# A nanobody against a VOC domain-containing protein

A histidine sits on a strand of the target, a VOC domain-containing protein, near a proline and a tyrosine in the adjoining turn. The starting nanobody is modelled against this patch and the loops around it.

Target: MAYRFDGLDHVQLAAPEGCEAEARKFFGGILGWEEIPKPATLQKRGGVWFQCGVHQVHIGVQRDFVPAAKAHPAFHVRNLDALRRHLLASGVQITDDDARAEEGVGRFYIHDPYGNRIEFMEKRVTDKRQ

Starting binder: QVQLQESGGGLVQAGGSLRLSCAAAGRDSNVNVIGWFRQAPGKEREFVGTMILFSGHTYYADSVKGRFIISRDNAKNTVYLQMNSLKPEDTAVYYCAAGGFFSRDPEDYDYWGQGTQVTVSS

Modelled complex:
Amino acid sequence: MAYRFDGLDHVQLAAPEGCEAEARKFFGGILGWEEIPKPATLQKRGGVWFQCGVHQVHIGVQRDFVPAAKAHPAFHVRNLDALRRHLLASGVQITDDDARAEEGVGRFYIHDPYGNRIEFMEKRVTDKRQ
Amino acid sequence: QVQLQESGGGLVQAGGSLRLSCAAAGRDSNVNVIGWFRQAPGKEREFVGTMILFSGHTYYADSVKGRFIISRDNAKNTVYLQMNSLKPEDTAVYYCAAGGFFSRDPEDYDYWGQGTQVTVSS
């Protein structure tokens, strides 16, 4: 049988040692992602795991952490404008971007607290009613 | 639009300290980082350090880590660079810069100050 890829299992973001409380406030508290338990064998590594839709996001400890300048995940969001308003009300700074507007894609970027770039985007469903 | 103005440069003996200021005027909601860069004569602009404005987390070039500290005063819209244990090789024009994303690359920053000279004598 030939192999095939079935998509992503998870995304890992790196953060400094001691990041867990701030990550829970941001990813759990502000973004509303559910924290999920780490396997017992990984507990000593630190970090914290979250569920985002059908995929996991792992916040992993990196002692010499410095954020990447360009590398980032992009998350699909239903009702992107509501997320934008919520983030602004929560004090999160947003970088708007309309580079994909002709494709019917809205998007904007944030940083997480540690400086990782994160994209939130929504593909608009084409209205076929005529 | 954002205008940036550095101040606080000058002449200092090796081992001394200086504090640079970067005053920001105007508004751009897409500005999420303030960085410091420096340029010695005949060299390219070099990353010094950057602050993530949302959280206040800071990151530094290896050559200055442990000696330089970025801080801010939100009431004054001002970011500072505290430079301690200065060395002759820290001699440069220092610039503050503002952009939408963390980067070590000067080309990724949208707004720049005019620079302030720091000279460290032996």

Every structure here, and every gain, loss or tie, is a computational estimate rather than a measurement. Residues are numbered sequentially along each chain, not by an antibody scheme. Each trial changes the best binder so far, called the incumbent, and is compared with it.

## Trial 1: F to Y at position 101

Q: Is predicted binding preserved in the Y101 variant?

A: No, it falls sharply. The binder's F101, in CDR3, packs against target T95, Y109, H111 and R117. Tyrosine adds only a hydroxyl, yet no reliable pose emerges, suggesting little room for an extra polar group. The starting design remains the incumbent.

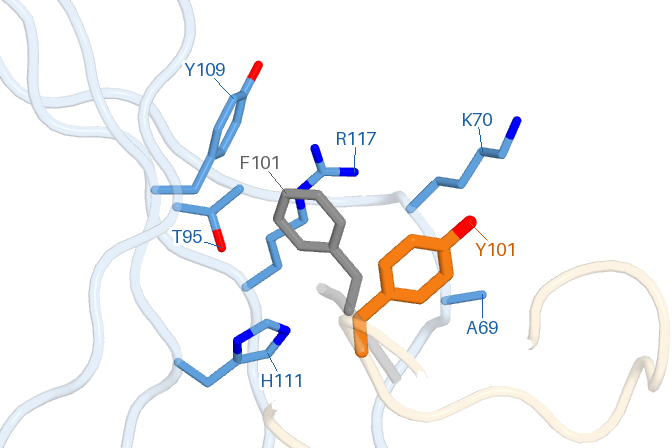
F to Y at position 101 near target Y109, H111 and R117, with the old side chain gray, the new one orange and target residues blue. These views use one predicted model apiece and draw its polar contacts as dashes; some don't hold up in repeat predictions, and the text doesn't count them.

## Trial 2: F to H at position 54, F to K at position 102

Q: Does modelled binding survive this pair intact?

A: No, it weakens greatly. The binder's F54, in CDR2, rests on target F26, G91, V92 and P113. Its F102 lies against target V66 and P67 and forms a backbone hydrogen bond to H111. The variant has no convincing pose. Polar replacements probably suit these greasy surfaces poorly, though neither change is isolated. Both are dropped.

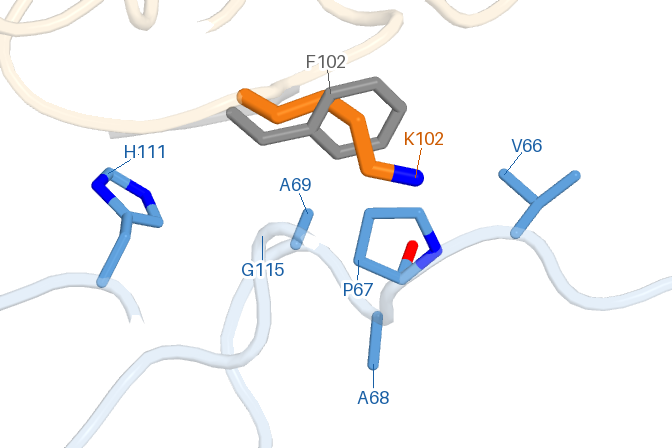
F to K at position 102, laid onto the earlier pose near target V66, P67 and H111.

## Trial 3: H to S at position 57

Q: Before ordering the S57 variant, should I expect binding to suffer?

A: No, the prediction is essentially neutral. The binder's H57, in CDR2, hydrogen-bonds to target E22 and touches Y114, whereas serine bonds to the backbone of target P113. Binder F54 gains contact with target D112, and binder F101 loses contact with target H111. These exchanges apparently balance, and the incumbent keeps H57.

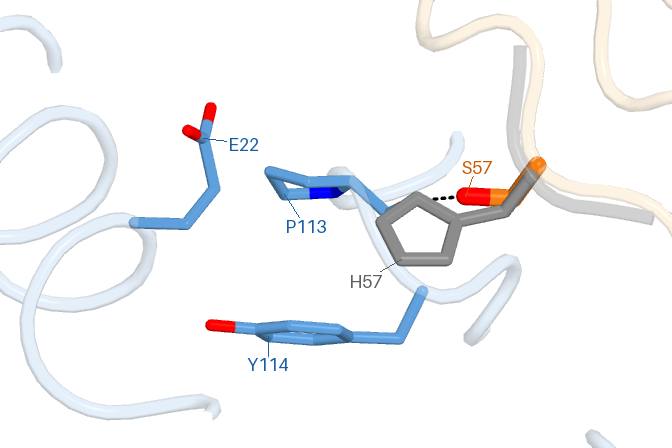
H to S at position 57 beside target E22, P113 and Y114.

## Trial 4: S to D at position 55, G to E at position 100

Q: Does the variant with both changes retain its predicted binding?

A: No, it is greatly reduced. The binder's S55 nestles against target P113 and hydrogen-bonds to its backbone, while the backbone of binder G100 bonds to target T95. With two larger, acidic residues, the complex cannot be placed reliably. Crowding or repulsion from target E22 and D112 could contribute. Neither change is kept.

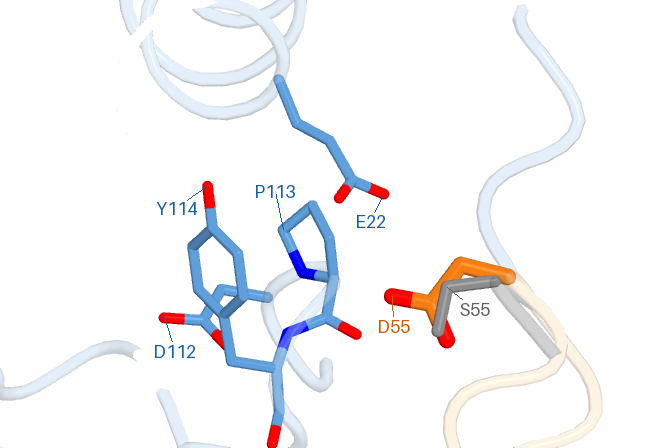
S to D at position 55, laid onto the earlier pose near target E22, D112 and P113.

## Trial 5: N to I at position 30

Q: Does computed binding come through this change intact?

A: Yes, it is about the same. The binder's N30, in CDR1, contacts target T95 and hydrogen-bonds to the backbone of D96. Isoleucine only grazes target I94 and T95, and binder N32 loses its bond to T95. These polar contacts therefore seem dispensable. The incumbent stays.

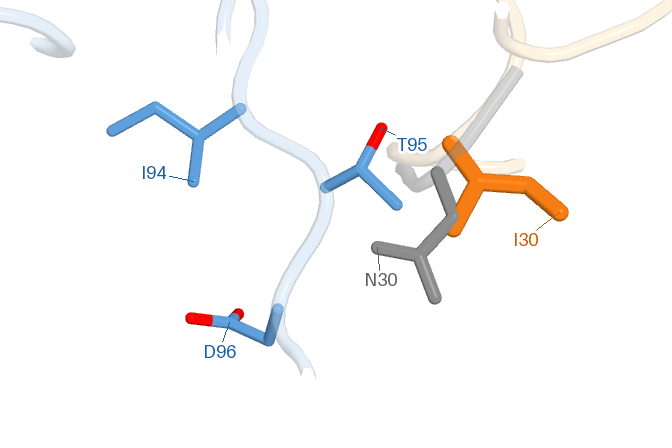
N to I at position 30 alongside target I94, T95 and D96.

## Trial 6: I to L at position 52, Y to L at position 59

Q: Before this pair goes on the order sheet, is it predicted to hurt binding?

A: Yes, severely. In CDR2, the binder's I52 sits on target G115. Its Y59 spans target F65, V66, P67 and Y114 and hydrogen-bonds to the Y114 backbone. The variant yields no trustworthy pose. Leucine lacks tyrosine's reach and hydroxyl, but either change could contribute, and both are discarded.

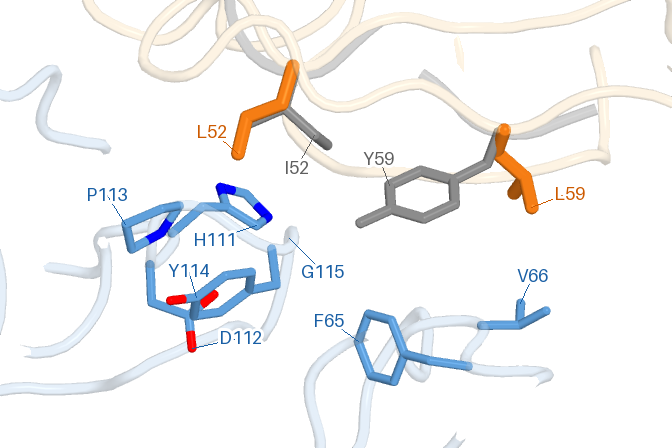
I to L at position 52 and Y to L at position 59 near target F65, V66, Y114 and G115.

## Trial 7: Y to R at position 59

Q: Is modelled binding preserved in the R59 variant?

A: No, it drops steeply, leaving no dependable pose. Arginine can donate hydrogen bonds, but it is flexible and charged. It is probably a poor substitute for the ring that binder Y59 lays across target F65, V66, P67 and Y114. Tyrosine stays.

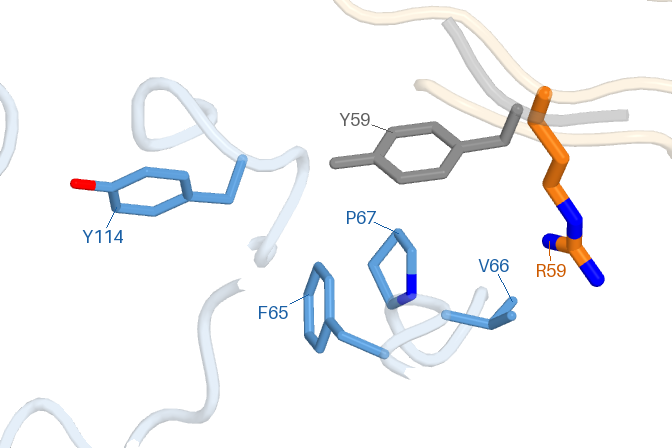
Y to R at position 59 beside target F65, V66, P67 and Y114.

## Trial 8: N to L at position 32

Q: Does predicted binding survive this change intact?

A: No, it weakens. The binder's N32, in CDR1, touches target Q93 and hydrogen-bonds to T95. Leucine's side chain cannot form such a bond, and the pose becomes uncertain. These polar neighbors may favor a polar partner. The incumbent is unchanged.

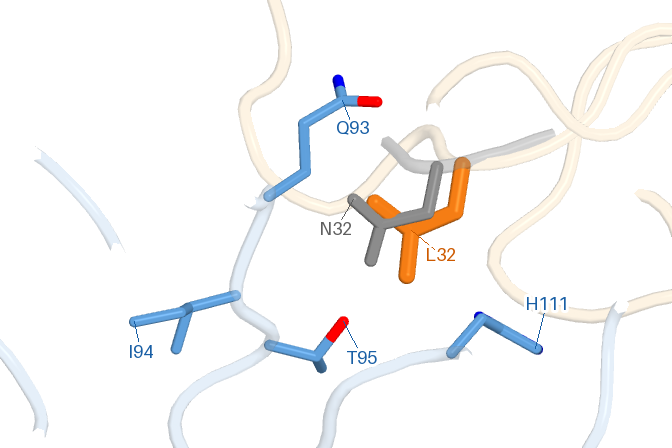
N to L at position 32 near target Q93, T95 and H111.

## Trial 9: G to A at position 100

Q: If I order the A100 variant, should I expect weaker binding?

A: No, the change is predicted to help. The binder's G100 meets target T95 through a backbone hydrogen bond, whereas alanine packs against that threonine instead. The methyl group may fill a small gap or steady CDR3. This variant becomes the incumbent.

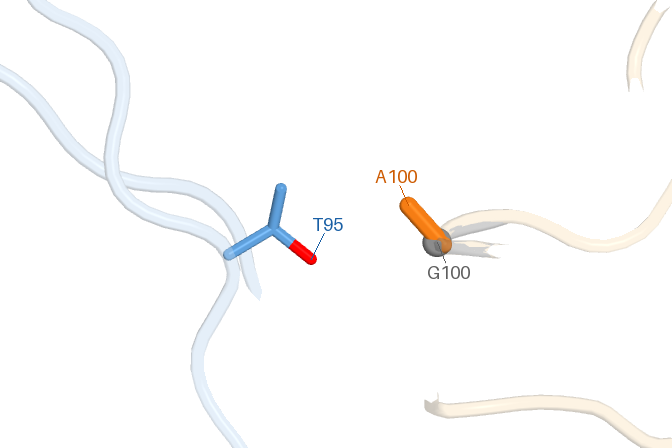
G to A at position 100 next to target T95.

## Trial 10: V to R at position 33, F to S at position 102

Q: Is computed binding preserved with these two changes?

A: No, it is far weaker, with no credible pose. The binder's V33 only brushes target H111, and arginine adds bulk and charge there. Serine removes the ring that binder F102 sets against target V66 and P67. That loss is a plausible cause, but the effects cannot be separated. Both changes are dropped.

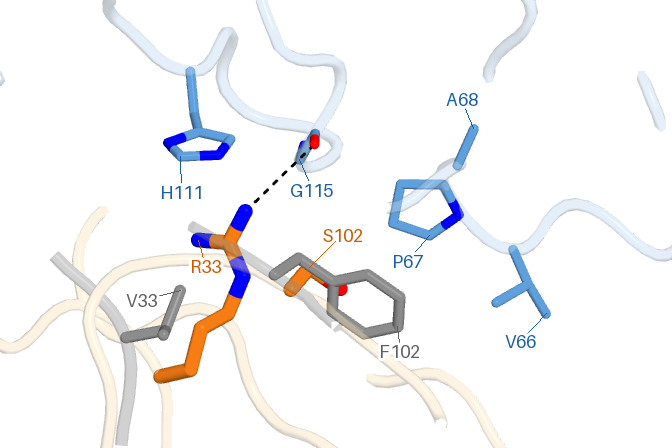
F to S at position 102 and V to R at position 33 near target V66, P67 and H111.

## Trial 11: S to V at position 55, R to M at position 104

Q: Does modelled binding withstand this pair?

A: No, it declines. Binder V55 still touches target P113 but lacks serine's hydrogen bond to its backbone. In CDR3, M104 packs against target V66, which arginine only skims, while binder H57 loses contact with target Y114. The losses seem to outweigh the new packing, and the incumbent holds.

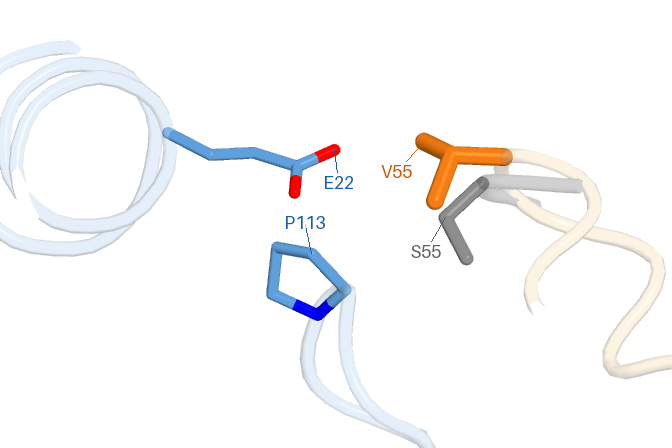
S to V at position 55 beside target E22 and P113.

## Trial 12: F to D at position 101

Q: Before I order the D101 variant, is it expected to harm binding?

A: Yes, greatly, and no reliable pose is found. Aspartate might seem a partner for target R117, but it gives up the ring that also covers target T95, Y109 and H111. Since tyrosine fares badly too, this spot appears to favor a purely nonpolar ring. Binder F101 stays.

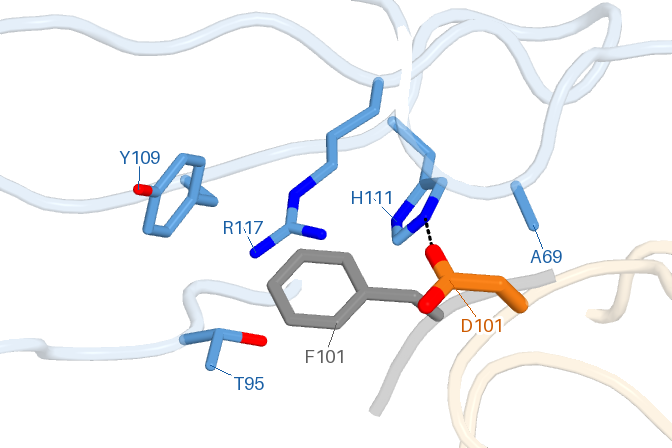
F to D at position 101 among target T95, Y109, H111 and R117.

## Trial 13: N to S at position 32

Q: Is predicted binding preserved in the S32 variant?

A: Preserved and improved. In the incumbent, binder N32 hydrogen-bonds to target T95. Serine bonds to target H111 instead and rests against Q93. Together with the leucine result, this suggests that a small polar side chain fits best. S32 joins A100 in the new incumbent.

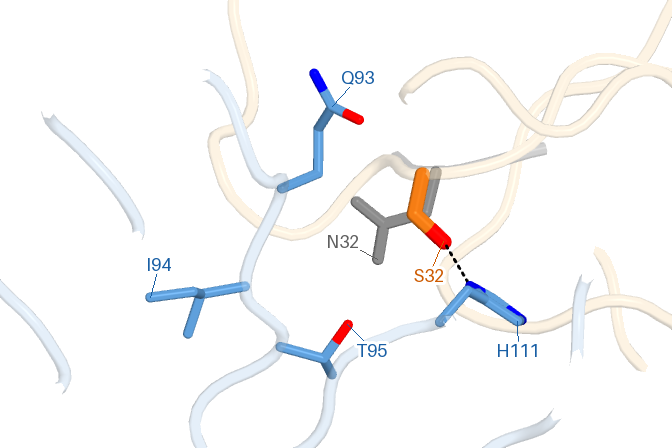
N to S at position 32 near target Q93, T95 and H111.

## Trial 14: N to S at position 30, R to K at position 104

Q: Does computed binding survive these changes intact?

A: Yes, and it improves. Binder S30 touches target T95 as asparagine does, and binder K104, like arginine, only grazes target V66. The contacts do not explain the gain, and neither change can be credited alone. Both pass into the new incumbent.

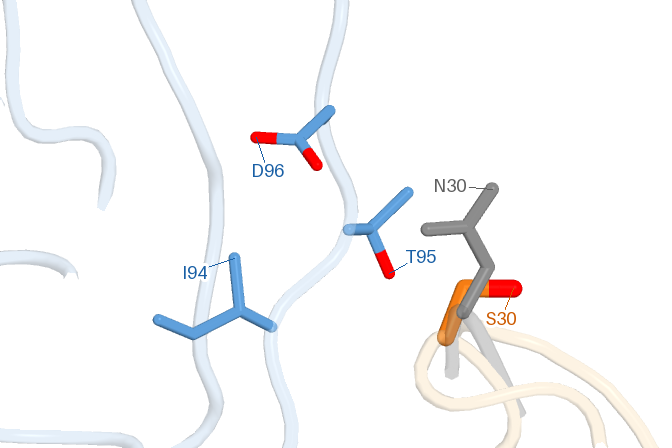
N to S at position 30 alongside target I94, T95 and D96.

## Trial 15: F to V at position 101, S to N at position 103

Q: Before this pair is ordered, is binding predicted to suffer?

A: Yes, badly. Binder V101 loses phenylalanine's contacts with target T95, Y109, H111 and R117, touching A69 instead. Binder N103 also packs on target A69, which serine only brushes, and binder S32 loses contact with target Q93. The missing ring is the likeliest cause, given the other changes at position 101. Neither change is kept.

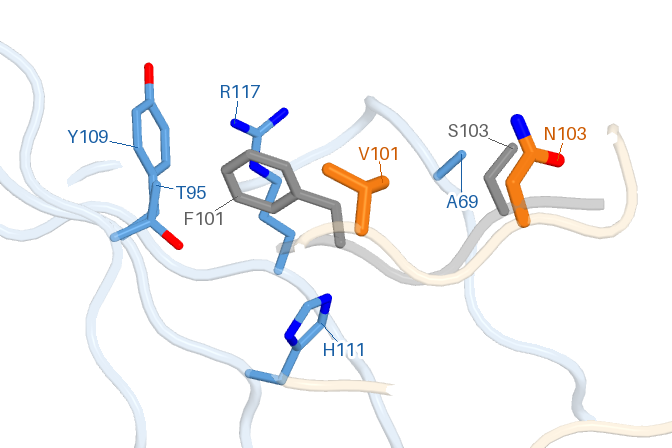
F to V at position 101 and S to N at position 103 near target A69, Y109 and H111.

## Trial 16: S to N at position 29, S to D at position 55

Q: Is modelled binding preserved in this variant?

A: No, it falls heavily, and the pose is unresolved. The binder's S29, in CDR1, has only glancing contact with target Q93 and I94. Aspartate at position 55 cannot donate serine's hydrogen bond to the target P113 backbone. It features in trial 4 as well, making it the stronger suspect, though it is never tested alone. The incumbent stands.

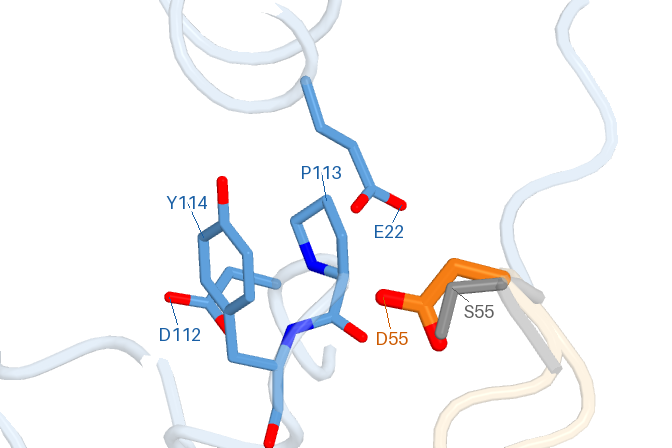
S to D at position 55, laid onto the earlier pose beside target E22, D112 and P113.

## Trial 17: I to L at position 52

Q: Does predicted binding survive this change on its own?

A: No, it weakens. Binder L52 keeps isoleucine's contact with target G115 and adds Y114, so lost contacts do not explain the result. Isoleucine's branching may simply fit better over the glycine. The larger fall in trial 6 hints that replacing binder Y59 adds its own cost. I52 stays.

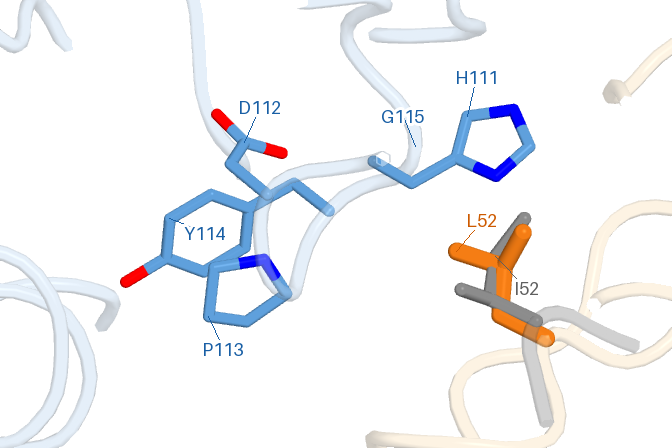
I to L at position 52 near target Y114 and G115.

## Trial 18: I to T at position 52, F to Y at position 101

Q: Before I order this pair, should I expect it to hurt binding?

A: Yes, the predicted loss is large, with no convincing pose. Threonine puts a smaller, polar group where binder I52 meets target G115. Tyrosine again adds a hydroxyl to the ring facing target Y109, H111 and R117. That change alone is very costly in trial 1, so threonine's share is unknown. Both are dropped.

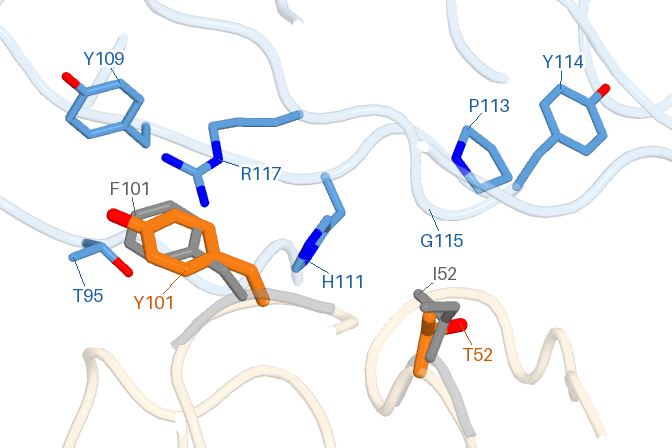
F to Y at position 101 and I to T at position 52, laid onto the earlier pose near target Y109, H111, G115 and R117.

## What this target wants from a binder

The best design is the incumbent from trial 14, predicted to bind far better than the start, with a confidently modelled interface. It carries N to S at positions 30 and 32, G to A at position 100 and R to K at position 104.

Final binder: QVQLQESGGGLVQAGGSLRLSCAAAGRDSSVSVIGWFRQAPGKEREFVGTMILFSGHTYYADSVKGRFIISRDNAKNTVYLQMNSLKPEDTAVYYCAAGAFFSKDPEDYDYWGQGTQVTVSS

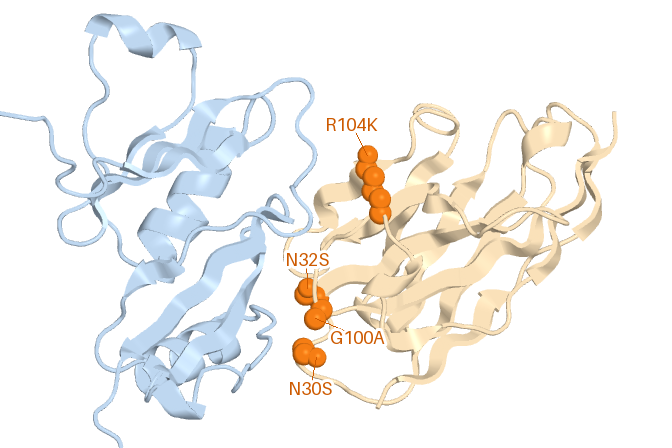
The final complex, with the target pale blue, the binder pale orange and the side chains that differ from the start as orange spheres.

The predictions favor keeping the binder's aromatic residues: F101 against target T95, Y109, H111 and R117, and Y59 across target F65, V66, P67 and Y114. Binder F54, on target F26, V92 and P113, and binder F102, on target V66 and P67, also appear to carry the interface, though they are only changed in pairs.

Around these rings, the models prefer a close fit: binder I52 over target G115, A100 against target T95, and small hydrogen-bonding serines at positions 32 and 55, facing target H111 and the P113 backbone. Binder positions 30 and 57 are more tolerant, and S30 with K104 helps as a pair.

The predictions argue against replacing the rings with charged or smaller side chains, adding a hydroxyl at position 101, placing leucine at 32 or 52 and, less certainly, putting aspartate at 55.